# Mutating a minibinder against an IS110-like transposase domain

The target is a transposase IS110-like N-terminal domain-containing protein from Thermodesulfobacteriota.

Target sequence: MKCHLANHTIGVDLGDKQNVVCVLDWNGDIATTFKVTNTKTAMRKRFAAYSGAFVAIEAGTHSAWISRLLKELGCAVVVGNPRKLRCIWQEPIKTDFRDAEMLARVAKMDPKLLRPIEHRSADAQARLAILQARDALVKSRTSLINHVRGTVKCAGERLPKCSAASFHKKAPEHIPSELKAALLPLIEQIANFTEGIKKYEHEVMIVITQN

Starting minibinder sequence: SEEEEEEKFEKEVYKVVEDYLKKKKKRKDDEDDLMADKEKAFNKITNLMFKYGIDPGDEAFNKAMKILKQ

In silico complex, binder last:
């Protein structure tokens, strides 16, 4: 289909496995509706014919990569948060395409009503992922340290104070002998987490110094 | 507002760096204590970044991390 799609407005209701799409023509009439698998391959294939269209999507788990993909295909994209509009948008009949149509119609009328956001670049997203992974290790290590200290405390003993980063070096010599089988393997994992935290710190420093 | 949160982040981050540098000057050549202080400062700065929703490319964040590298 040869479409002159500069005047088309598309709403995409994002799901985990499937996206629901409503296409409005220049006059605001529904030209088509469809569903598409929520993968890069399926989305690229289905939207290849829509270069020049204006696409509205709701901010969420998948919106950053979908927005980038649609822009690569030549679409103009608005990513927004229609939450307040949903509270006002009261329709008695629900269909699979209801939210996609709402996104398209609001974007056609005034895209500022979607409260558009800007997504991070792919590089910024990758940098954030490193920091979040490090944070996950820090929190998990704290949980394990608290468990080891609590178990020793319940046995009537107390481990000496030390930093989380040195715990794996300083705690083993103070573990009561009857608790060594239960706790030394956990201290070994604490050591592995400390090593992993250091590796993520190194990755952050590489990224920062390359700029 | 976003500008208010960025200003709060910058102020709190530089306080963390200042406290770290004071500890670094006071410590002798105990490598384990220095690495523990560095990790604590790193944790505080990243927690502030998450709290205020700061972009990981932020200039104050990058400057603070470069100081910790030294």
């Amino acid at each position: 289909m040869k479409c002159h799609l500069a005047n088309h407005t598309i709403g995409v209701d994002l799901g985990d496995k499937q996206n629901v799409v409503c296409v409005l023509d220049w006059n605001g009439d529904i030209a088509t509706t469809f569903k598409v698998t929520n993968t890069k391959t399926a989305m690229r294939k289905r939207f290849a014919a829509y270069s020049g269209a204006f696409v509205a999507i709701e901010a969420g788990t998948h919106s950053a990569w979908i927005s980038r993909l649609l822009k690569e295909l030549g679409c103009a994209v608005v990513v927004g948060n229609p939450r307040k509009l949903r509270c006002i948008w009261q329709e008695p009949i629900k269909t699979d395409f209801r939210d996609a149509e709402m996104l398209a119609r609001v974007a056609k009328m005034d895209p500022k009503l979607l409260r558009p956001i800007e997504h991070r670049s792919a590089d910024a997203q990758a940098r954030l992922a490193i920091l979040q992974a490090r944070d996950a290790l820090v929190k998990s290590r704290t949980s394990l340290i608290n468990h080891v200290r609590g178990t020793v405390k319940c046995a009537g003993e107390r481990l000496p104070k030390c930093s989380a980063a040195s715990f794996h070096k300083k705690a083993p010599e103070h573990i009561p002998s009857e608790l060594k089988a239960a706790l030394l393997p956990l201290i070994e994992q604490i050591a592995n987490f400390t090593e992993g935290i250091k590796k993520y710190e190194h990755e952050v420093m590489i990224v920062i110094t390359q700029n | 507002s976003e500008e208010e949160e960025e200003e709060k982040f910058e102020k709190e981050v530089y306080k963390v760096v200042e406290d770290y540098l004071k500890k670094k000057k006071k410590r002798k050549d105990d490598e384990d204590d220095l690495m523990a202080d560095k990790e604590k400062a790193f944790n505080k700065i990243t927690n502030l970044m998450f709290k205020y929703g700061i972009d990981p490319g932020d200039e104050a964040f990058n400057k603070a991390m470069k100081i910790l590298k030294q």

All structures and binding changes described here were computed predictions, not measurements.

1. The I54A variant's predicted affinity for the target was maintained. I54, in a loop of the binder, had made no consistent contact with the target, and alanine only grazed the target's R120. Although the binder's M35 gained a contact with target K198, the shorter side chain made little difference, and the starting design remained the current lead.

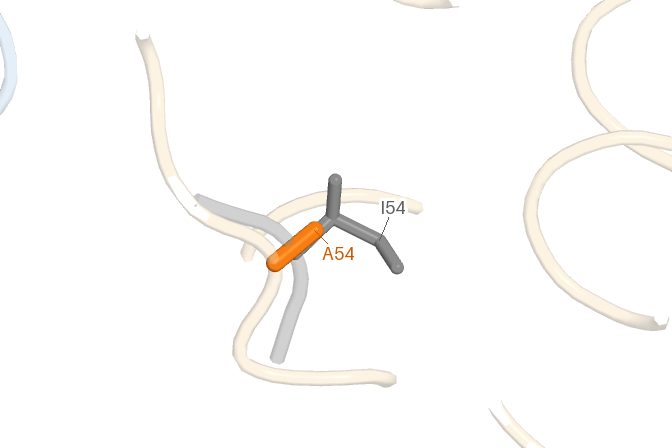
The I54A site, with no target residue near enough to draw; in the close-ups, old side chains are gray, new ones orange and target residues blue. These views use one predicted model apiece and draw its polar contacts as dashes; the discussion ignores those that don't recur across predictions.

2. Consider F42N. Relative to the current lead, predicted affinity was lowered. F42, on the binder's second helix, had rested against target R134, E201, V204 and M205. Asparagine still reached the two charged residues but lost the hydrophobic V204 and M205, and the binder's M65 also parted from M205. A small amide was probably a poor substitute for a ring that covered this nonpolar surface.

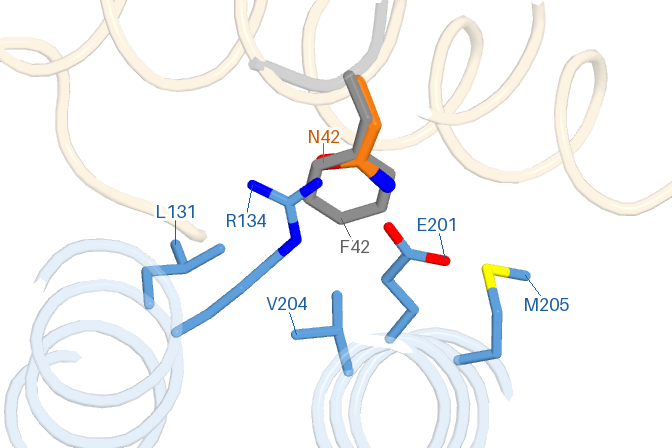
F42N with target L131, R134, E201, V204 and M205.

3. For the F61D variant, modelled binding was far weaker than that of the current lead. F61, on the binder's third helix, had lain against target L131, whereas aspartate held no lasting contact. The mutation removed a hydrophobic contact and put a charge near a leucine, which cannot compensate for the water a carboxylate loses on burial. Either effect could have contributed.

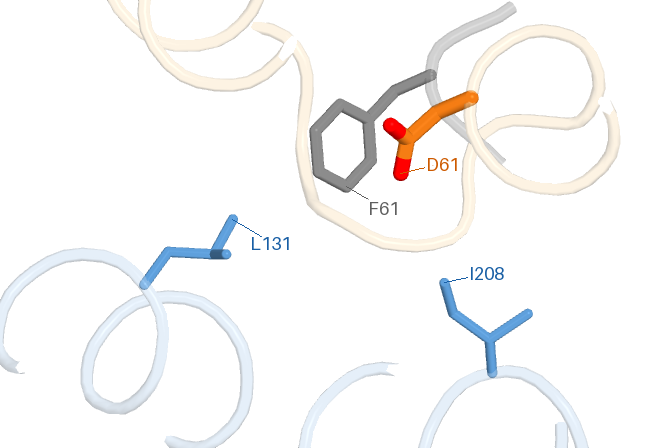
F61D with target L131 and I208.

4. The F42W+K69N variant's predicted affinity increased. Tryptophan met the same target residues as phenylalanine had: R134, E201, V204 and M205. Near the end of the binder's third helix, asparagine retained the lysine's contact with target M205. The larger ring may have covered its site more fully, but the contacts did not explain the gain, and neither mutation was tested alone. Both were carried forward in the new current lead.

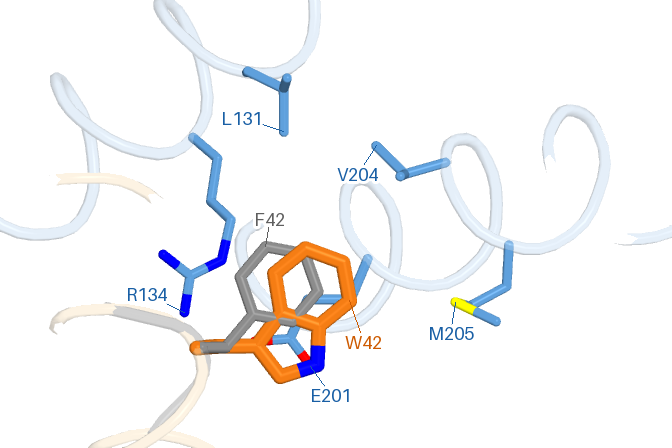
F42W with target L131, R134, E201, V204 and M205.

5. With N43Q, computed affinity fell far below that of the current lead. N43, on the binder's second helix, had formed a hydrogen bond to target R134 and touched V138. Glutamine lost the bond and only brushed V138. Elsewhere, the binder's D32 traded a salt bridge with target K169 for hydrogen bonds to S163 and S166. Glutamine offers the same amide one methylene farther out, so the result suggested that precise reach mattered here.

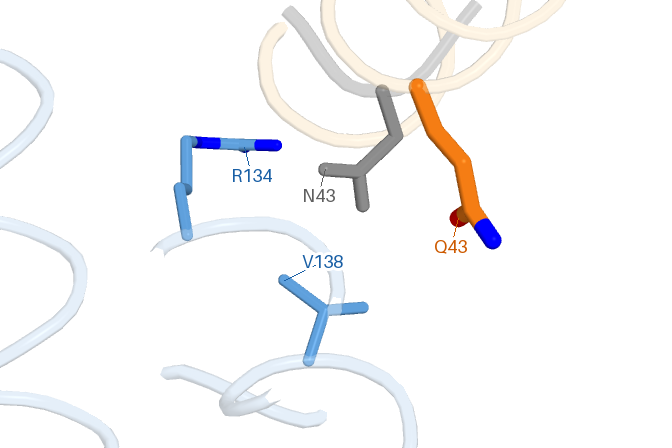
N43Q with target R134 and V138.

6. The K38R variant's predicted binding was on par with that of the current lead. Neither side chain at this position on the binder's second helix engaged the target consistently. Exchanging one positive residue for another away from the contact surface apparently changed little, and the lysine was kept.

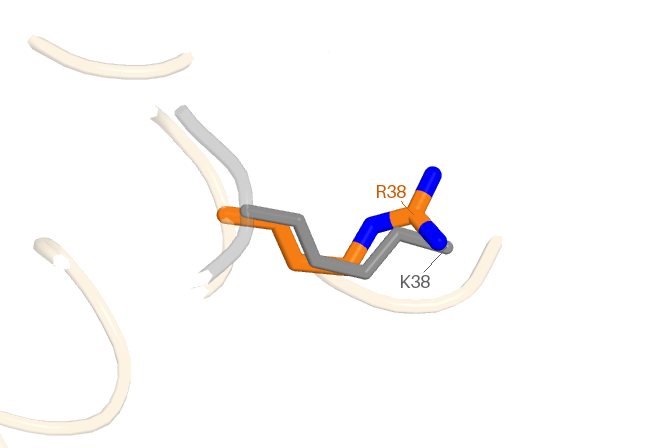
K38R, with no target residue near enough to draw.

7. The N43E+F50V variant's predicted affinity decreased sharply. Glutamate lost the hydrogen bond that the binder's N43 had made to target R134 and only skimmed R134 and D135, despite a charge that might have suited the arginine. Farther along the same helix, F50 had spanned target L131, Q132 and D135, whereas valine hardly reached Q132. The binder's D32 again moved from target K169 toward S163. Both mutated sites lost interactions, so the decline could not be assigned to either alone.

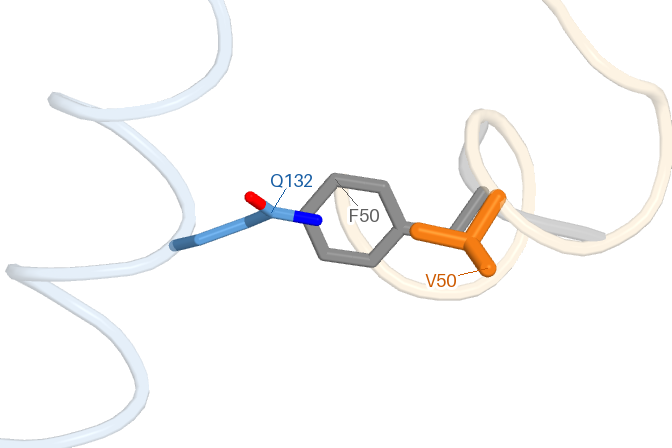
F50V with target Q132, the old binder superimposed on the new pose.

8. Consider N69L. Modelled affinity was lower than that of the current lead. Leucine touched target M205, just as the binder's asparagine had, so the contacts left the decline unexplained. Pairing a hydrophobic side chain with methionine is chemically reasonable, but it brought no predicted benefit at this helix end.

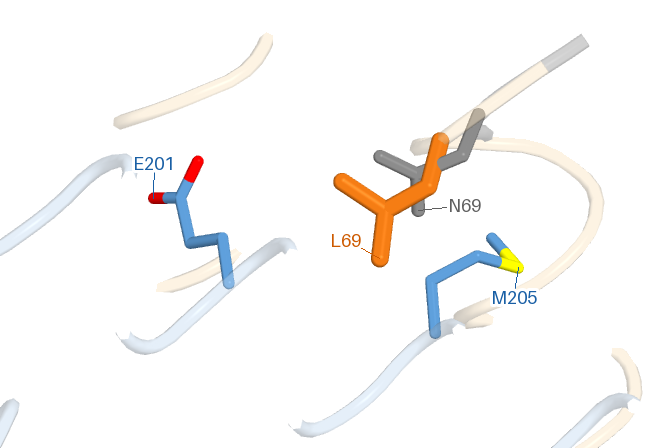
N69L with target E201 and M205.

9. For the D33N variant, computed binding matched that of the current lead. D33, on the binder's second helix, had made only glancing contact with target K170, and the neutral asparagine made no steady contact. The opposite charges had apparently contributed little. The mutation was not retained.

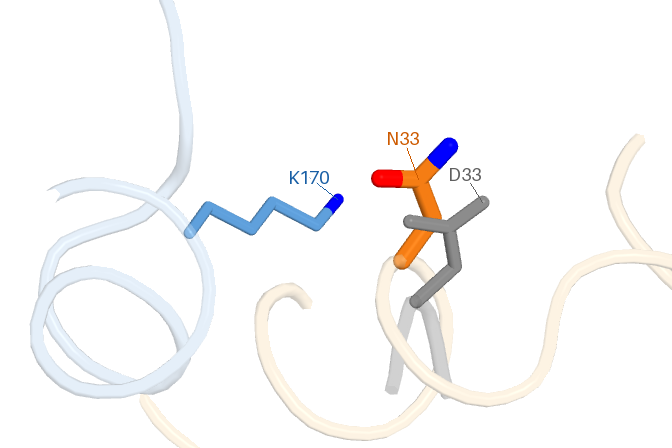
D33N with target K170.

10. The A36V+N62Q variant's predicted affinity decreased. On the binder's second helix, A36 had lightly touched target S163 and A165, and valine settled against S163. On the third helix, glutamine preserved the contact of N62 with target I208. Both side chains grew without adding a hydrogen bond, but the contacts offered no clear cause for the loss, nor any way to divide it between the mutations.

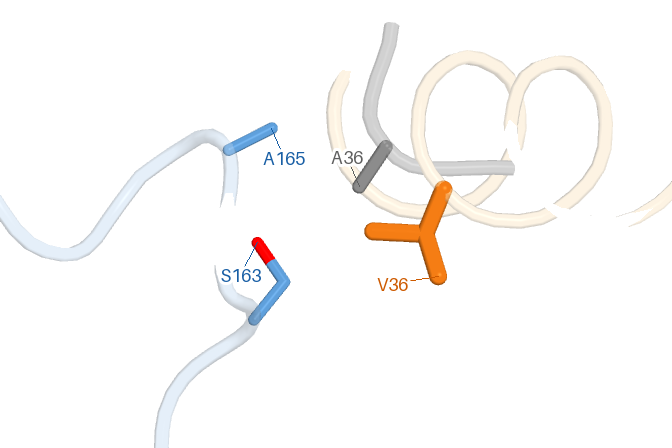
A36V with target S163 and A165.

11. With K66R, predicted affinity was neither raised nor lowered relative to the current lead. Both residues lay against target I208 from the binder's third helix, and the binder's P56 picked up a contact with target A124. Lysine and arginine each have a nonpolar stem that can rest on isoleucine, which may explain their equivalence. K66 stayed.

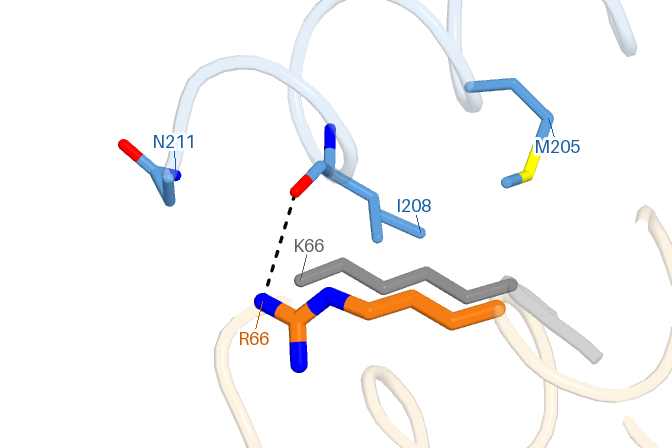
K66R with target M205, I208 and N211.

12. The N62H variant's modelled binding was stronger than that of the current lead. Histidine kept the asparagine's contact with target I208 and added a hydrogen bond to target R127. Around it, the binder's D55 formed a salt bridge with target R120, P56 met A124, and F61 reached I208. An imidazole combines a flat face with hydrogen-bonding nitrogens, and so plausibly suited a site between a hydrophobic residue and an arginine. Length alone seemed insufficient, since glutamine had made no such bond in variant 10. N62H joined the current lead.

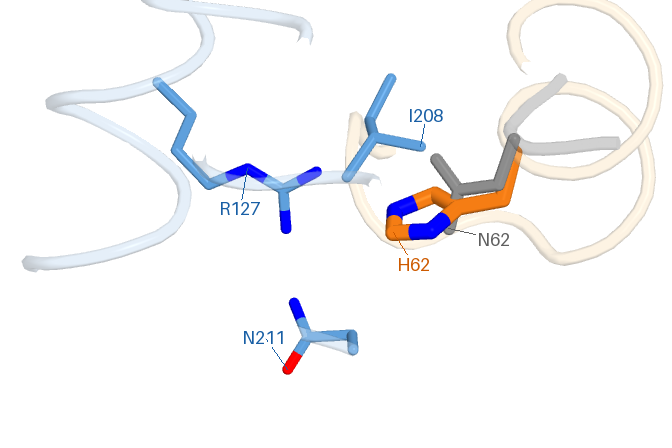
N62H with target R127, I208 and N211.

13. The D32E+F61L variant's predicted affinity decreased. Glutamate kept the salt bridge from the binder's position 32 to target K169 and added one to K170. Leucine, however, lost the contacts of F61 with target L131 and I208. The binder's H62 and the backbone of P56 also lost their hydrogen bonds to target R127, and M65 left M205. Together with F61D, this suggested that position 61 needed the reach of a ring, although a cost from D32E could not be excluded.

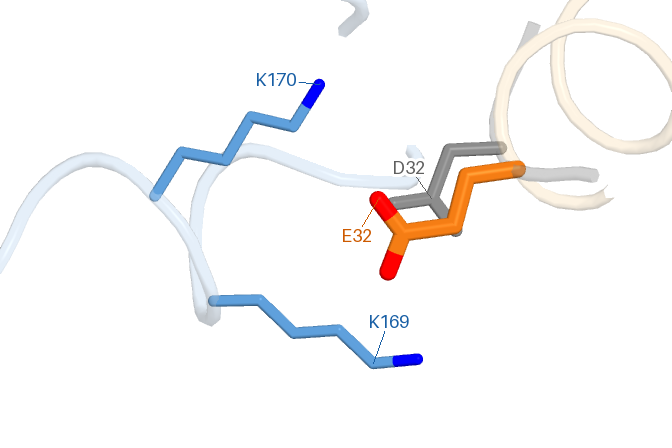
D32E with target K169 and K170.

14. Consider M65Y. Computed affinity was greatly lowered relative to the current lead. M65, on the binder's third helix, had nestled against target M205 and I208. Tyrosine kept both, reached V204 and formed a hydrogen bond to the backbone of target E201. However, the binder's W42 lost target M205, D55 lost its salt bridge to R120, and P56 shifted from A124 toward L131. The rigid ring probably displaced its neighbors where a flexible methionine had fitted among them. A residue could thus gain contacts while the interface as a whole suffered.

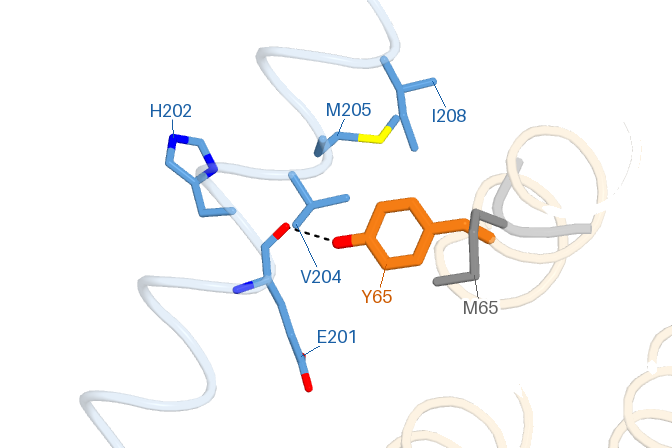
M65Y with target E201, H202, V204, M205 and I208.

15. For the N47R variant, predicted binding was stronger than that of the current lead. N47, on the binder's second helix, had scarcely reached target D135. Arginine lay against that aspartate and formed a salt bridge with it, so its length and positive charge were the likely source of the gain. The binder's D32 also gained hydrogen bonds to target S163, while D55 lost its bridge to R120 and P56 lost L128. N47R was carried forward into the current lead.

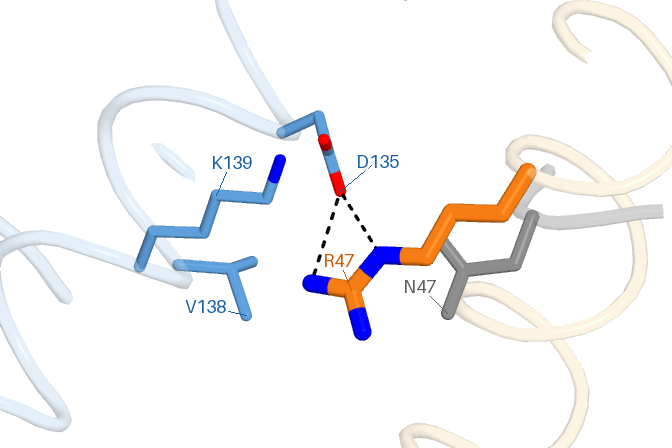
N47R with target D135, V138 and K139.

16. The T46S variant's modelled affinity decreased. T46, on the binder's second helix, had lightly touched target L131 and R134, and serine retained only the faint contact with R134. The binder's M35 and M65 also lost their contacts with target A165 and M205, respectively. The threonine methyl may have filled a small gap or steadied nearby side chains, despite its modest direct contact.

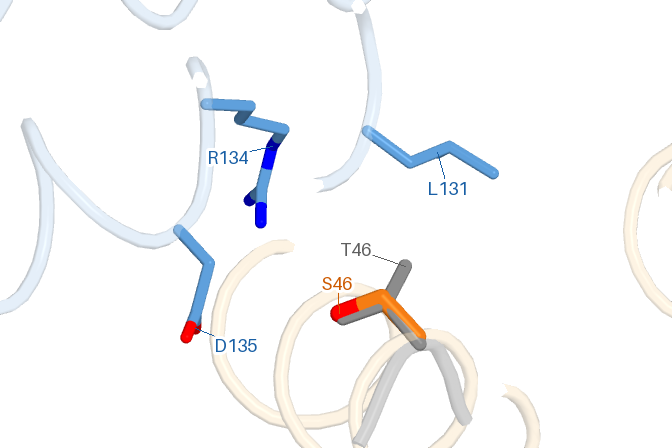
T46S with target L131, R134 and D135.

17. With N69I, predicted affinity was lowered relative to the current lead. Isoleucine extended the asparagine's contact with target M205 to I208 and T209, and the binder gained several interactions elsewhere, including the salt bridge from D55 to target R120. Yet the binder's W42 and M65 both lost M205, and F61 lost I208. Isoleucine may have competed with these residues for the same surface. Leucine had also lowered predicted affinity without such losses, however, so competition could not be a general explanation for this position.

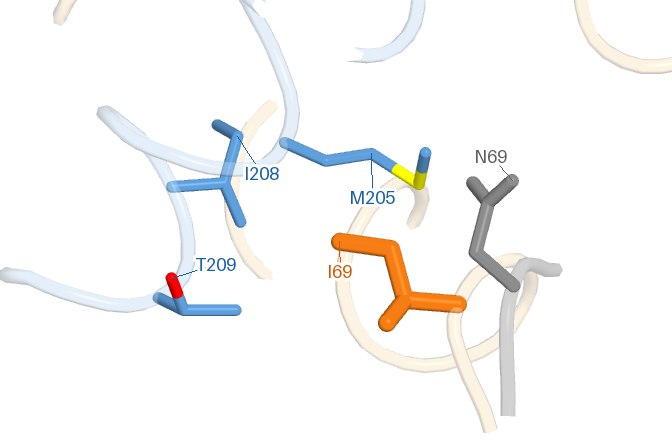
N69I with target M205, I208 and T209.

18. The F50I variant's computed binding was weaker than that of the current lead. The binder's F50 had stretched across target L128, L131, Q132 and D135, whereas isoleucine kept only Q132. The binder's P56 regained target L128, but its backbone and H62 both lost their hydrogen bonds to R127. Like valine before it, the branched side chain seemed unable to cover the surface spanned by the ring, even though it was hydrophobic.

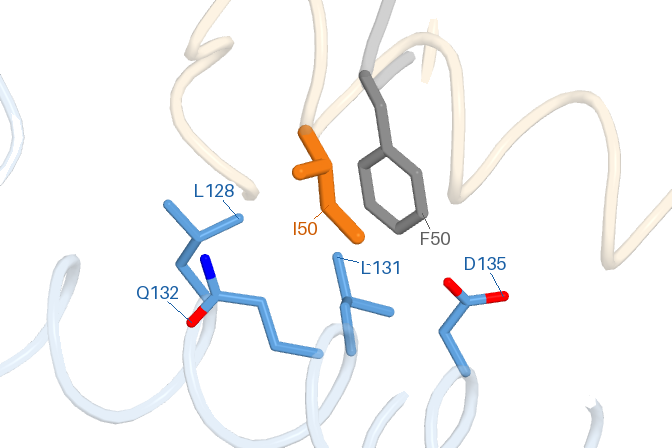
F50I with target L128, L131, Q132 and D135.

The best design overall was variant 15, which carried F42W+N47R+N62H+K69N. It was predicted to bind far better than the starting design, and its interface was modelled with confidence.

Final minibinder sequence: SEEEEEEKFEKEVYKVVEDYLKKKKKRKDDEDDLMADKEKAWNKITRLMFKYGIDPGDEAFHKAMKILNQ

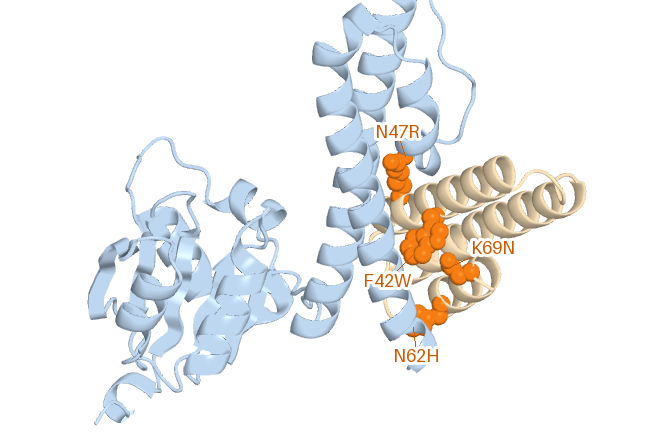
The final complex, with the target in pale blue, the binder in pale orange and side chains that differ from the start as orange spheres.

The predictions favored a binder that covered the target's hydrophobic helical surface with large, well-fitted side chains from its second and third helices. They favored an aromatic ring at binder position 42 against target V204 and M205, phenylalanine at 50 across L128, L131, Q132 and D135, and phenylalanine at 61 against L131 and I208. Beside these rings, flexible methionine was preferred to tyrosine at 65, and threonine to serine at 46.

Among the polar contacts, the models favored side chains of the proper reach: asparagine at binder position 43 for target R134, arginine at 47 for D135, and histidine at 62 for R127 and I208. The final model also paired binder E39 with target R141, an interaction left untested, and binder D32 with S163, S166 and K170. The substitutions tried at binder positions 33, 38, 54 and 66 made little difference.

The predictions argued against replacing the binder's interface rings with smaller or polar residues, lengthening N43, crowding position 65, or exchanging N69 for leucine or isoleucine. New contacts were best judged by whether the surrounding interactions survived them.